Substitutions in an antibody Fv against single-stranded DNA-binding protein

The starting design is an antibody Fv with these chains: VH: QVQLVQSGAEVKKPGSSVKVSCKASGGTSNFYAISWVRQAPGQGLEWMGWINVSTGVKNYAQKFQGRVIITADESSNTAYMELNSLKSEDTAVYYCAKGEDDENDEDGYFTFDNLAIWGQGTMVTVSS VL: DIVLTQTPLSLPVSLGDQASISCRSSQSLVDDDGDIYFHWYLQKPGQSPKLLIYKVSNRYSGVPDRFSGSGSGTDFTLKISRVEAEDLGVYFCSQTYEPSYVTFGAGTKLELK

Its target is single-stranded DNA-binding protein from Enterobacterales, possibly one domain of it: MKTITGRITKTPKRIKTQTGKVMAVVTIQVETDKRTPYPLCVVGFDLLALELMLCQFGQRVSVTGSTGFHGGYQIKAAAIQHLV

Predicted complex (target, then binder):
């Protein structure tokens, strides 16, 4: 589990799943001192998907979840927190 | 099984452009990226860039920045690589590749970063 | 930027030999969770590359157990316990640690003496 902070750079998109499960993605620009800021897809299911669909461009978020390079860099969210 | 099928071989003149297609078939995940990798005759593998077909998020290798355009059409599960201002050193086989679908993903839509699935390759020859 | 250096570039063998191929990364490929983003590919003559080993030591489906991968955060080794004719070709190491790009080593050609 990792916690990653970033700003929304693409508005949410609902992804049609093979199982009919509700899935949504947003794209963030990761805020980090360790390397060049990079795009990261935040993937959420069910209630988290609905929460992601409410995100707006430029919002700062903290995402906790499992990271990986699955269709590009992504985090499968277990929790999301909107920051001010 | 997932297959990547590429467009046919091309012969091009210097200064022109080429656009290679890569169609995914066979029940791939709904959330995946296509990478483009080229190989000049007798040479190694050179990654050019990737695109997530669903989101349109993409990145290019620095060497190709400004000459390559990678696009995707989600409805047809097809990715495209266009290389402009062709030179003789661009003569190569161009591959598309994607990661293996994650069997342990309970929702069945993620792919790994392990370029498990490769297209058959598209030979592009740039000659006068 | 991550550079992968393979040695040797050419490896002449006889069938039945043990073979060993090294790849060194210019930086660690281990993330904060301990995952290692290092892979091996084999390209046989006239074919597309094929995934052989992913995440250092995991054999891809259908890869014989005579292939084994090992390594640390910067130094990686592919071993073939008994080389068979179908193992001939060019072996590439690869990293997917850097978020923006994929890197390949220059390749090691496994060929008959």
């Amino acid at each position: 589990m990792k916690t990653i902070t970033g700003r929304i750079t693409k508005t949410p998109k609902r992804i049609k799943t093979q199982t009919g499960k509700v899935m949504a993605v947003v794209t963030i620009q990761v805020e980090t001192d360790k390397r060049t800021p990079y795009p990261l897809c935040v993937v959420g299911f069910d209630l988290l998907a609905l929460e992601l669909m409410l995100c707006q461009f430029g919002q700062r978020v903290s995402v906790t979840g499992s990271t990986g390079f699955h269709g590009g860099y992504q985090i499968k969210a277990a929790a999301i927190q909107h920051l001010v | 099984q997932v297959q990547l099928v590429q467009s046919g071989a091309e012969v091009k003149k210097p200064g022109s452009s080429v656009k290679v297609s890569c169609k995914a078939s066979g029940g791939t995940s709904n959330f995946y990226a296509i990478s483009w990798v080229r190989q000049a005759p007798g040479q190694g593998l050179e990654w050019m860039g990737w695109i997530n077909v669903s989101t349109g998020v993409k990145n290019y290798a620095q060497k190709f920045q400004g000459r390559v355009i990678i696009t995707a059409d989600e409805s047809s599960n097809t990715a495209y690589m266009e290389l402009n201002s062709l030179k003789s050193e661009d003569t190569a086989v161009y591959y598309c590749a994607k990661g293996e679908d994650d069997e342990n993903d309970e929702d069945g839509y993620f792919t790994f970063d392990n370029l498990a699935i490769w297209g058959q390759g598209t030979m592009v020859t740039v000659s006068s | 930027d991550i550079v992968l250096t393979q040695t040797p570039l050419s490896l002449p063998v006889s069938l039945g030999d043990q073979a060993s191929i090294s790849c060194r990364s210019s930086q660690s490929l281990v993330d904060d969770d301990g995952d290692i983003y290092f892979h091996w590919y084999l390209q046989k003559p006239g074919q597309s590359p094929k995934l052989l080993i992913y995440k250092v030591s995991n054999r891809y489906s259908g890869v014989p157990d005579r292939f084994s991968g090992s390594g640390s955060g910067t130094d990686f080794t592919l071993k073939i316990s008994r080389v068979e004719a179908e193992d001939l070709g060019v072996y590439f190491c690869s990293q997917t640690y850097e978020p923006s790009y994929v890197t390949f080593g220059a390749g090691t050609k496994l060929e008959l003496k």

With each chain numbered sequentially, VH Phe31 lies against target strand residues Met23, Val25, Cys41 and Val43. VH Phe110 covers a neighbouring patch around target Phe45, while VH Asp107 and Glu74 form salt bridges with target Lys21 and Lys13, respectively. VL Pro99 rests on target Tyr38 and Tyr73. All structures here are computed, so every binding effect is a prediction rather than a measurement. Each candidate is compared with the parent sequence, the best design so far.

Q: Would you expect VH tyrosine 32 to arginine to loosen the hold on the target?

A: Yes, the predicted hold loosens. This CDR-H1 tyrosine only grazes target Gly71, yet with arginine the complex cannot be placed reliably. So slight a contact does not explain the loss.

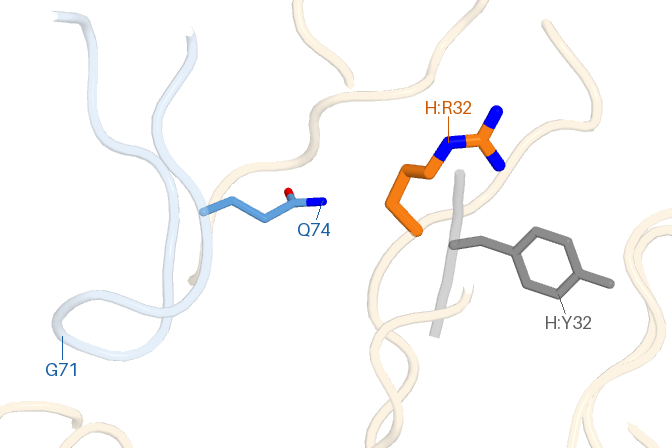
VH tyrosine 32 (gray) to arginine (orange), with target Gly71 and Gln74 (blue). The close-ups each come from a single predicted structure, whose polar contacts are dashed; the description keeps to bonds found in a majority of the models.

Q: Is it true that VH tyrosine 32 to threonine would leave binding unaffected?

A: No, predicted binding drops. Threonine finds no lasting contact and the binder shifts: VH Phe31 leaves target Met23 and Val25, and VH Asn30 loses its hydrogen bond to the target Lys16 backbone. Since both replacements fare worse, the tyrosine may support the loop's shape.

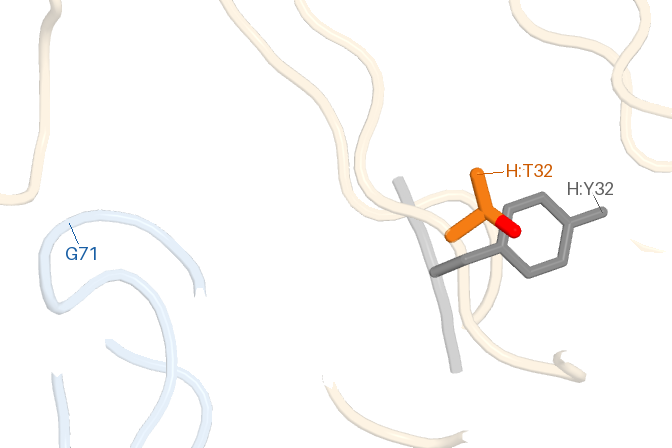
VH tyrosine 32 to threonine, with target Gly71.

Q: What do VH phenylalanine 31 to aspartate, phenylalanine 110 to histidine and phenylalanine 112 to valine together do to affinity?

A: They reduce predicted affinity. VH Asp31 gives up the hydrophobic strand patch, and in CDR-H3, His110 keeps no stable contact. VH Val112 merely brushes target Phe69, whereas phenylalanine sits against target His70. The binder also shifts. Lost aromatic packing is a plausible cause, but no single substitution can be blamed.

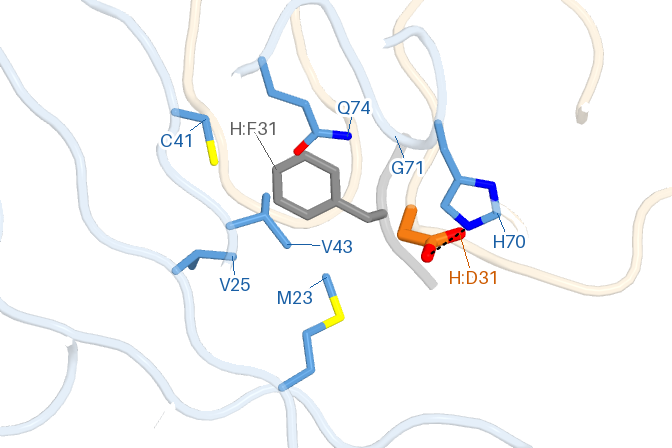
VH phenylalanine 31 to aspartate, with target Met23, Val25, Cys41 and Val43.

Q: Assess whether VH aspartate 113 to glutamate damages binding.

A: It doesn't; predicted binding is about the same. The longer CDR-H3 residue trades packing and a backbone hydrogen bond with target Phe69 for a bond from its backbone to target His70. The exchange appears even, and the parent sequence stays.

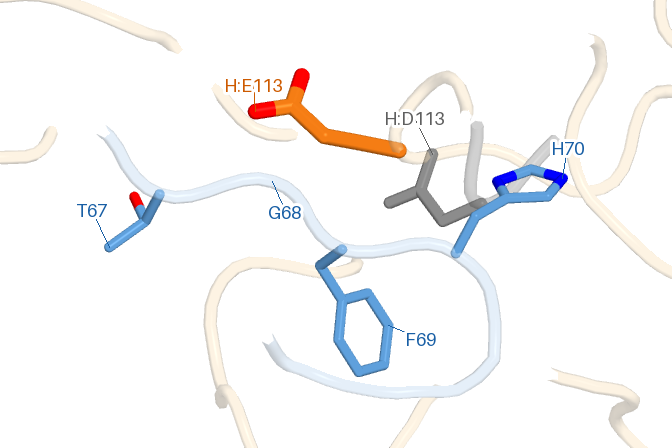
VH aspartate 113 to glutamate, with target Phe69 and His70.

Q: Would you expect VH threonine 55 to valine to loosen the hold?

A: No, the modelled hold tightens, and valine is carried forward. This CDR-H2 position keeps its backbone hydrogen bond to target Lys10, while VH Asp113 loses its bond to target Phe69, so the contacts do not explain the gain. Replacing a hydroxyl with a methyl may suit the nonpolar surface near target Val25.

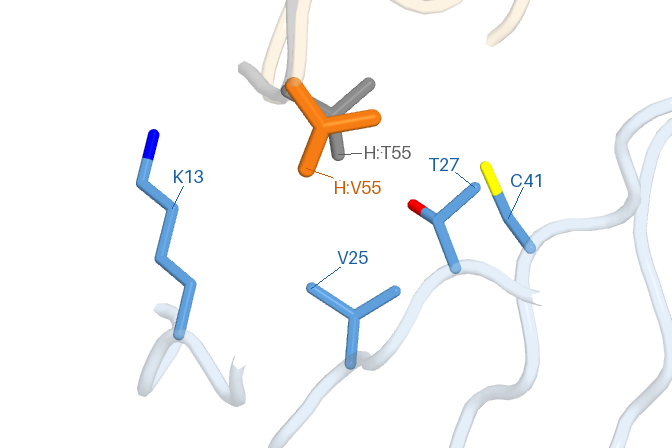
VH threonine 55 to valine, with target Lys13, Val25, Thr27 and Cys41.

Q: Is it true that VH asparagine 30 to isoleucine would leave binding unaffected?

A: Yes, predicted binding is essentially unaffected. In the current parent sequence this CDR-H1 asparagine has no persistent contact, whereas isoleucine lies against target Ile15 and Thr17. VH Tyr109, however, loses a hydrogen bond to the target Gln18 backbone, perhaps cancelling the benefit. Asparagine stays.

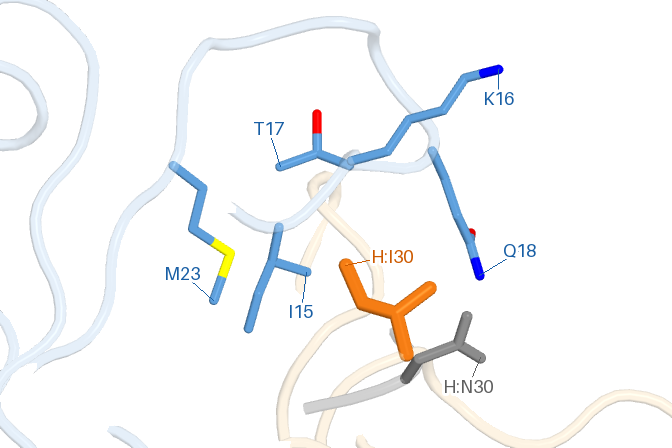
VH asparagine 30 to isoleucine, with target Ile15, Thr17 and Gln18.

Q: A basic question, but what does VH phenylalanine 31 to isoleucine do to affinity?

A: It sharply reduces predicted affinity. The ring spans target Ile15, Met23, Val25, Cys41, Val43 and Gln74, and with isoleucine no dependable binding arrangement emerges. Hydrophobicity alone seems insufficient: this patch probably needs a broad, flat side chain.

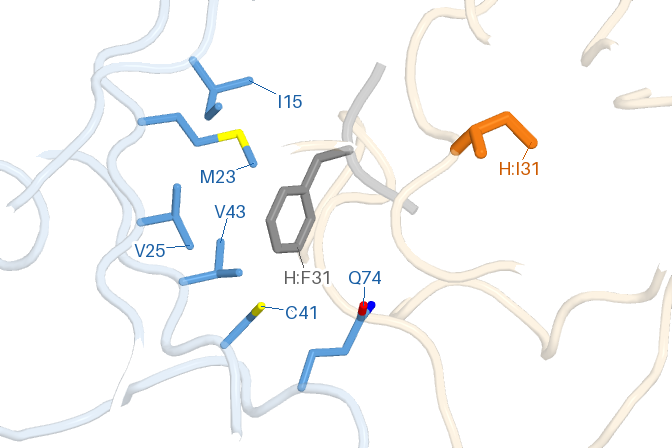
VH phenylalanine 31 to isoleucine, overlaid on the parent sequence's pose, with target Met23, Val25, Cys41 and Val43.

Q: Assess whether VH valine 57 to alanine damages binding.

A: It doesn't; predicted binding improves, and alanine joins the parent sequence. This CDR-H2 residue keeps its contact with target Thr27 but releases Pro39 and Cys41. Meanwhile VH Val55 reaches target Val25, and VH Asn59 reaches target Pro39. A smaller side chain may let its neighbours settle closer.

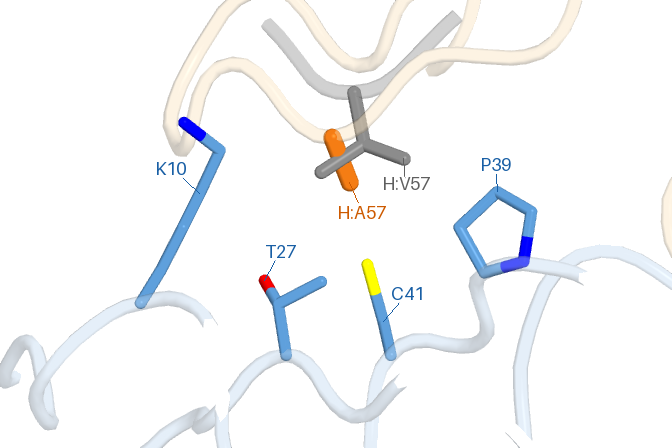
VH valine 57 to alanine, with target Thr27, Pro39 and Cys41.

Q: Would you expect VH threonine 28 to glutamate to loosen the hold?

A: Yes, the computed hold loosens, so threonine stays. Either residue at this CDR-H1 position hydrogen-bonds to target Gln18 through its own backbone. The contacts leave the decline unexplained.

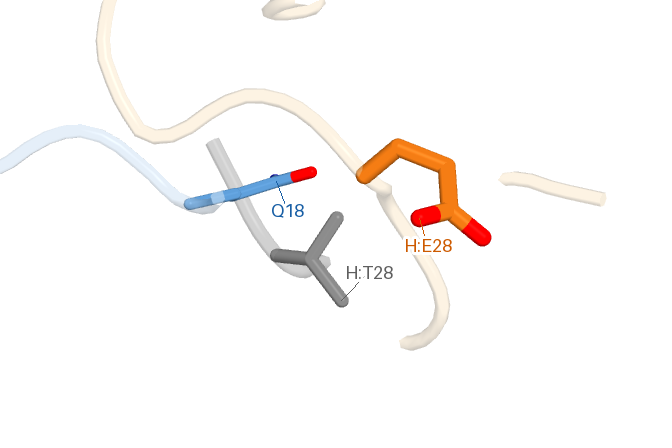
VH threonine 28 to glutamate, with target Gln18.

Q: Is it true that VL proline 99 to leucine would leave binding unaffected?

A: No, predicted binding rises, and leucine is kept. This CDR-L3 position loses a backbone hydrogen bond to target Arg35 but extends its packing beyond target Tyr38 to Leu40 and Thr67. VL Tyr101 now meets target Arg35 and Tyr38, and VH Trp47 hydrogen-bonds to target Tyr73. Leucine's longer reach and freer backbone may seat the loop better.

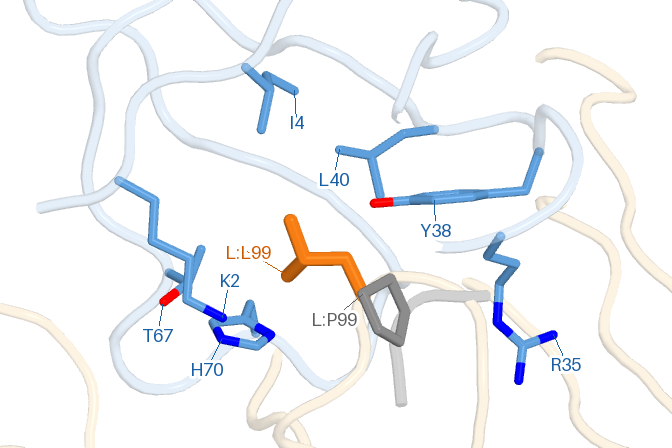
VL proline 99 to leucine, with target Arg35, Tyr38, Leu40 and Thr67.

Q: What do VH aspartate 107 to tyrosine, VH aspartate 113 to glutamate and VL aspartate 35 to glycine together do to affinity?

A: They raise predicted affinity, and all three are carried forward. In CDR-H3, VH Tyr107 still lies against target Lys21 and Phe45, without aspartate's salt bridge. VH Glu113 replaces glancing contacts with packing against target Gly71 and a hydrogen bond to the target Gly72 backbone. VL position 35, in CDR-L1, has no regular contact before or after. Elsewhere, VL Asp31 gains a salt bridge to target Lys2, and VH Asp102 meets target His70. The credit belongs to the combination.

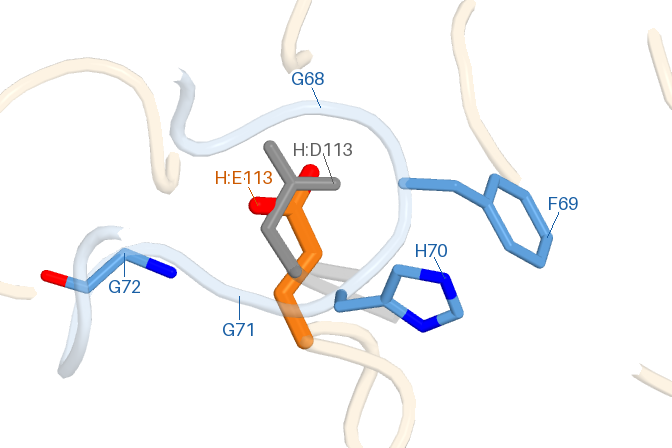
VH aspartate 113 to glutamate, with target His70, Gly71 and Gly72.

Q: Assess whether VH tyrosine 109 to phenylalanine damages binding.

A: It doesn't; modelled binding is stable. Either ring at this CDR-H3 position rests on target Thr17 and Met23, suggesting that the hydroxyl adds little, although VH Asp102 loses touch with target His70. The parent sequence keeps tyrosine.

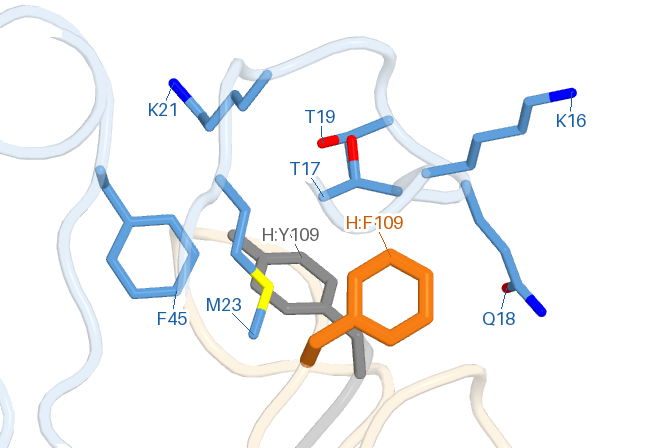
VH tyrosine 109 to phenylalanine, with target Thr17 and Met23.

Q: Would you expect VH valine 55 to isoleucine, aspartate 102 to asparagine and tyrosine 107 to valine together to loosen the hold?

A: Yes, the predicted hold loosens greatly. VH Ile55 touches target Cys41 as well as Val25, but VH Asn102 lets go of target His70, and VH Val107 of target Lys21 and Phe45. VH Glu113 also loses its bond to target Gly72. This candidate alone cannot show which substitution is responsible.

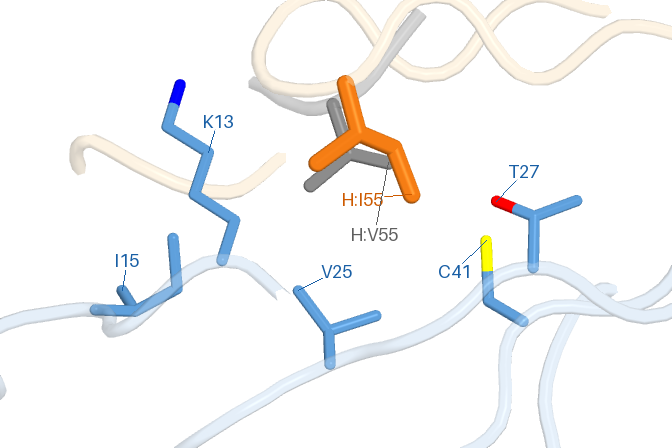
VH valine 55 to isoleucine, with target Val25, Thr27 and Cys41.

Q: Is it true that VH phenylalanine 110 to leucine would leave binding unaffected?

A: Yes, predicted binding is about the same. The ring contacts target Val43, Phe45, His70, Gln74 and Lys76, while leucine retains only His70. The contacts do not explain this tolerance, which cautions against assuming that a well-packed residue is essential. Phenylalanine stays.

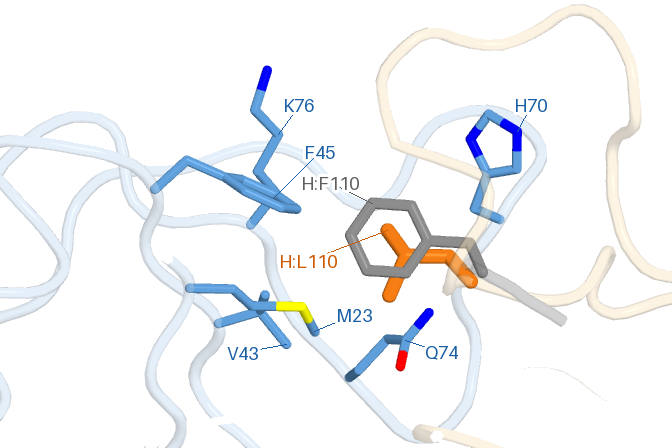
VH phenylalanine 110 to leucine, with target Val43, Phe45, His70, Gln74 and Lys76.

Q: What does VH valine 55 to isoleucine alone do to affinity?

A: It greatly reduces predicted affinity, so valine stays. Isoleucine keeps target Val25 and adds Cys41, but VH Asn52 loses its own contact with that cysteine. Hydrogen bonds from VH Trp47 to target Tyr73 and from VH Glu113 to target Gly72 also disappear. One extra carbon may overfill a tight space, which could also account for the earlier combination containing this substitution.

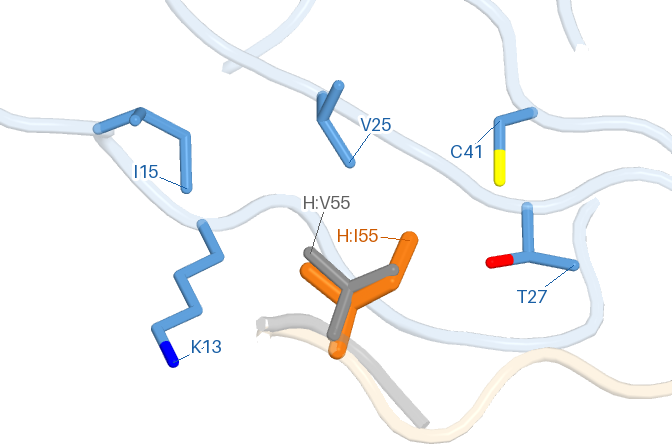
VH valine 55 to isoleucine, with target Ile15, Val25 and Cys41.

The best design carries VH Val55, Ala57, Tyr107 and Glu113 with VL Gly35 and Leu99. It is predicted to bind far better than the starting design, and its interface is modelled with confidence.

Its sequence is: VH: QVQLVQSGAEVKKPGSSVKVSCKASGGTSNFYAISWVRQAPGQGLEWMGWINVSVGAKNYAQKFQGRVIITADESSNTAYMELNSLKSEDTAVYYCAKGEDDENDEYGYFTFENLAIWGQGTMVTVSS VL: DIVLTQTPLSLPVSLGDQASISCRSSQSLVDDDGGIYFHWYLQKPGQSPKLLIYKVSNRYSGVPDRFSGSGSGTDFTLKISRVEAEDLGVYFCSQTYELSYVTFGAGTKLELK

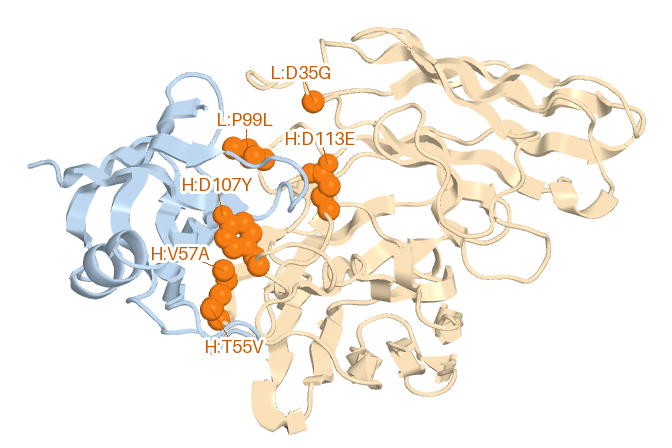
The final complex, with the target pale blue, the binder pale orange and the substituted side chains as orange spheres.

The predictions favor an aromatic ring at VH 31 over target Met23, Val25, Cys41 and Val43, with tyrosine retained at VH 32. In CDR-H2 they favor small nonpolar side chains: valine at VH 55 against target Val25, and alanine at VH 57 against target Thr27. Leucine at VL 99 suits the surface around target Tyr38 and Leu40, while VH Tyr107, VH Glu113 and VL Gly35 are supported only as a set. There is more latitude at VH 30, 109 and 110, which accept isoleucine, phenylalanine and leucine, respectively. The predictions argue most strongly against isoleucine at VH 31 or 55, and also against arginine or threonine at VH 32 and glutamate at VH 28.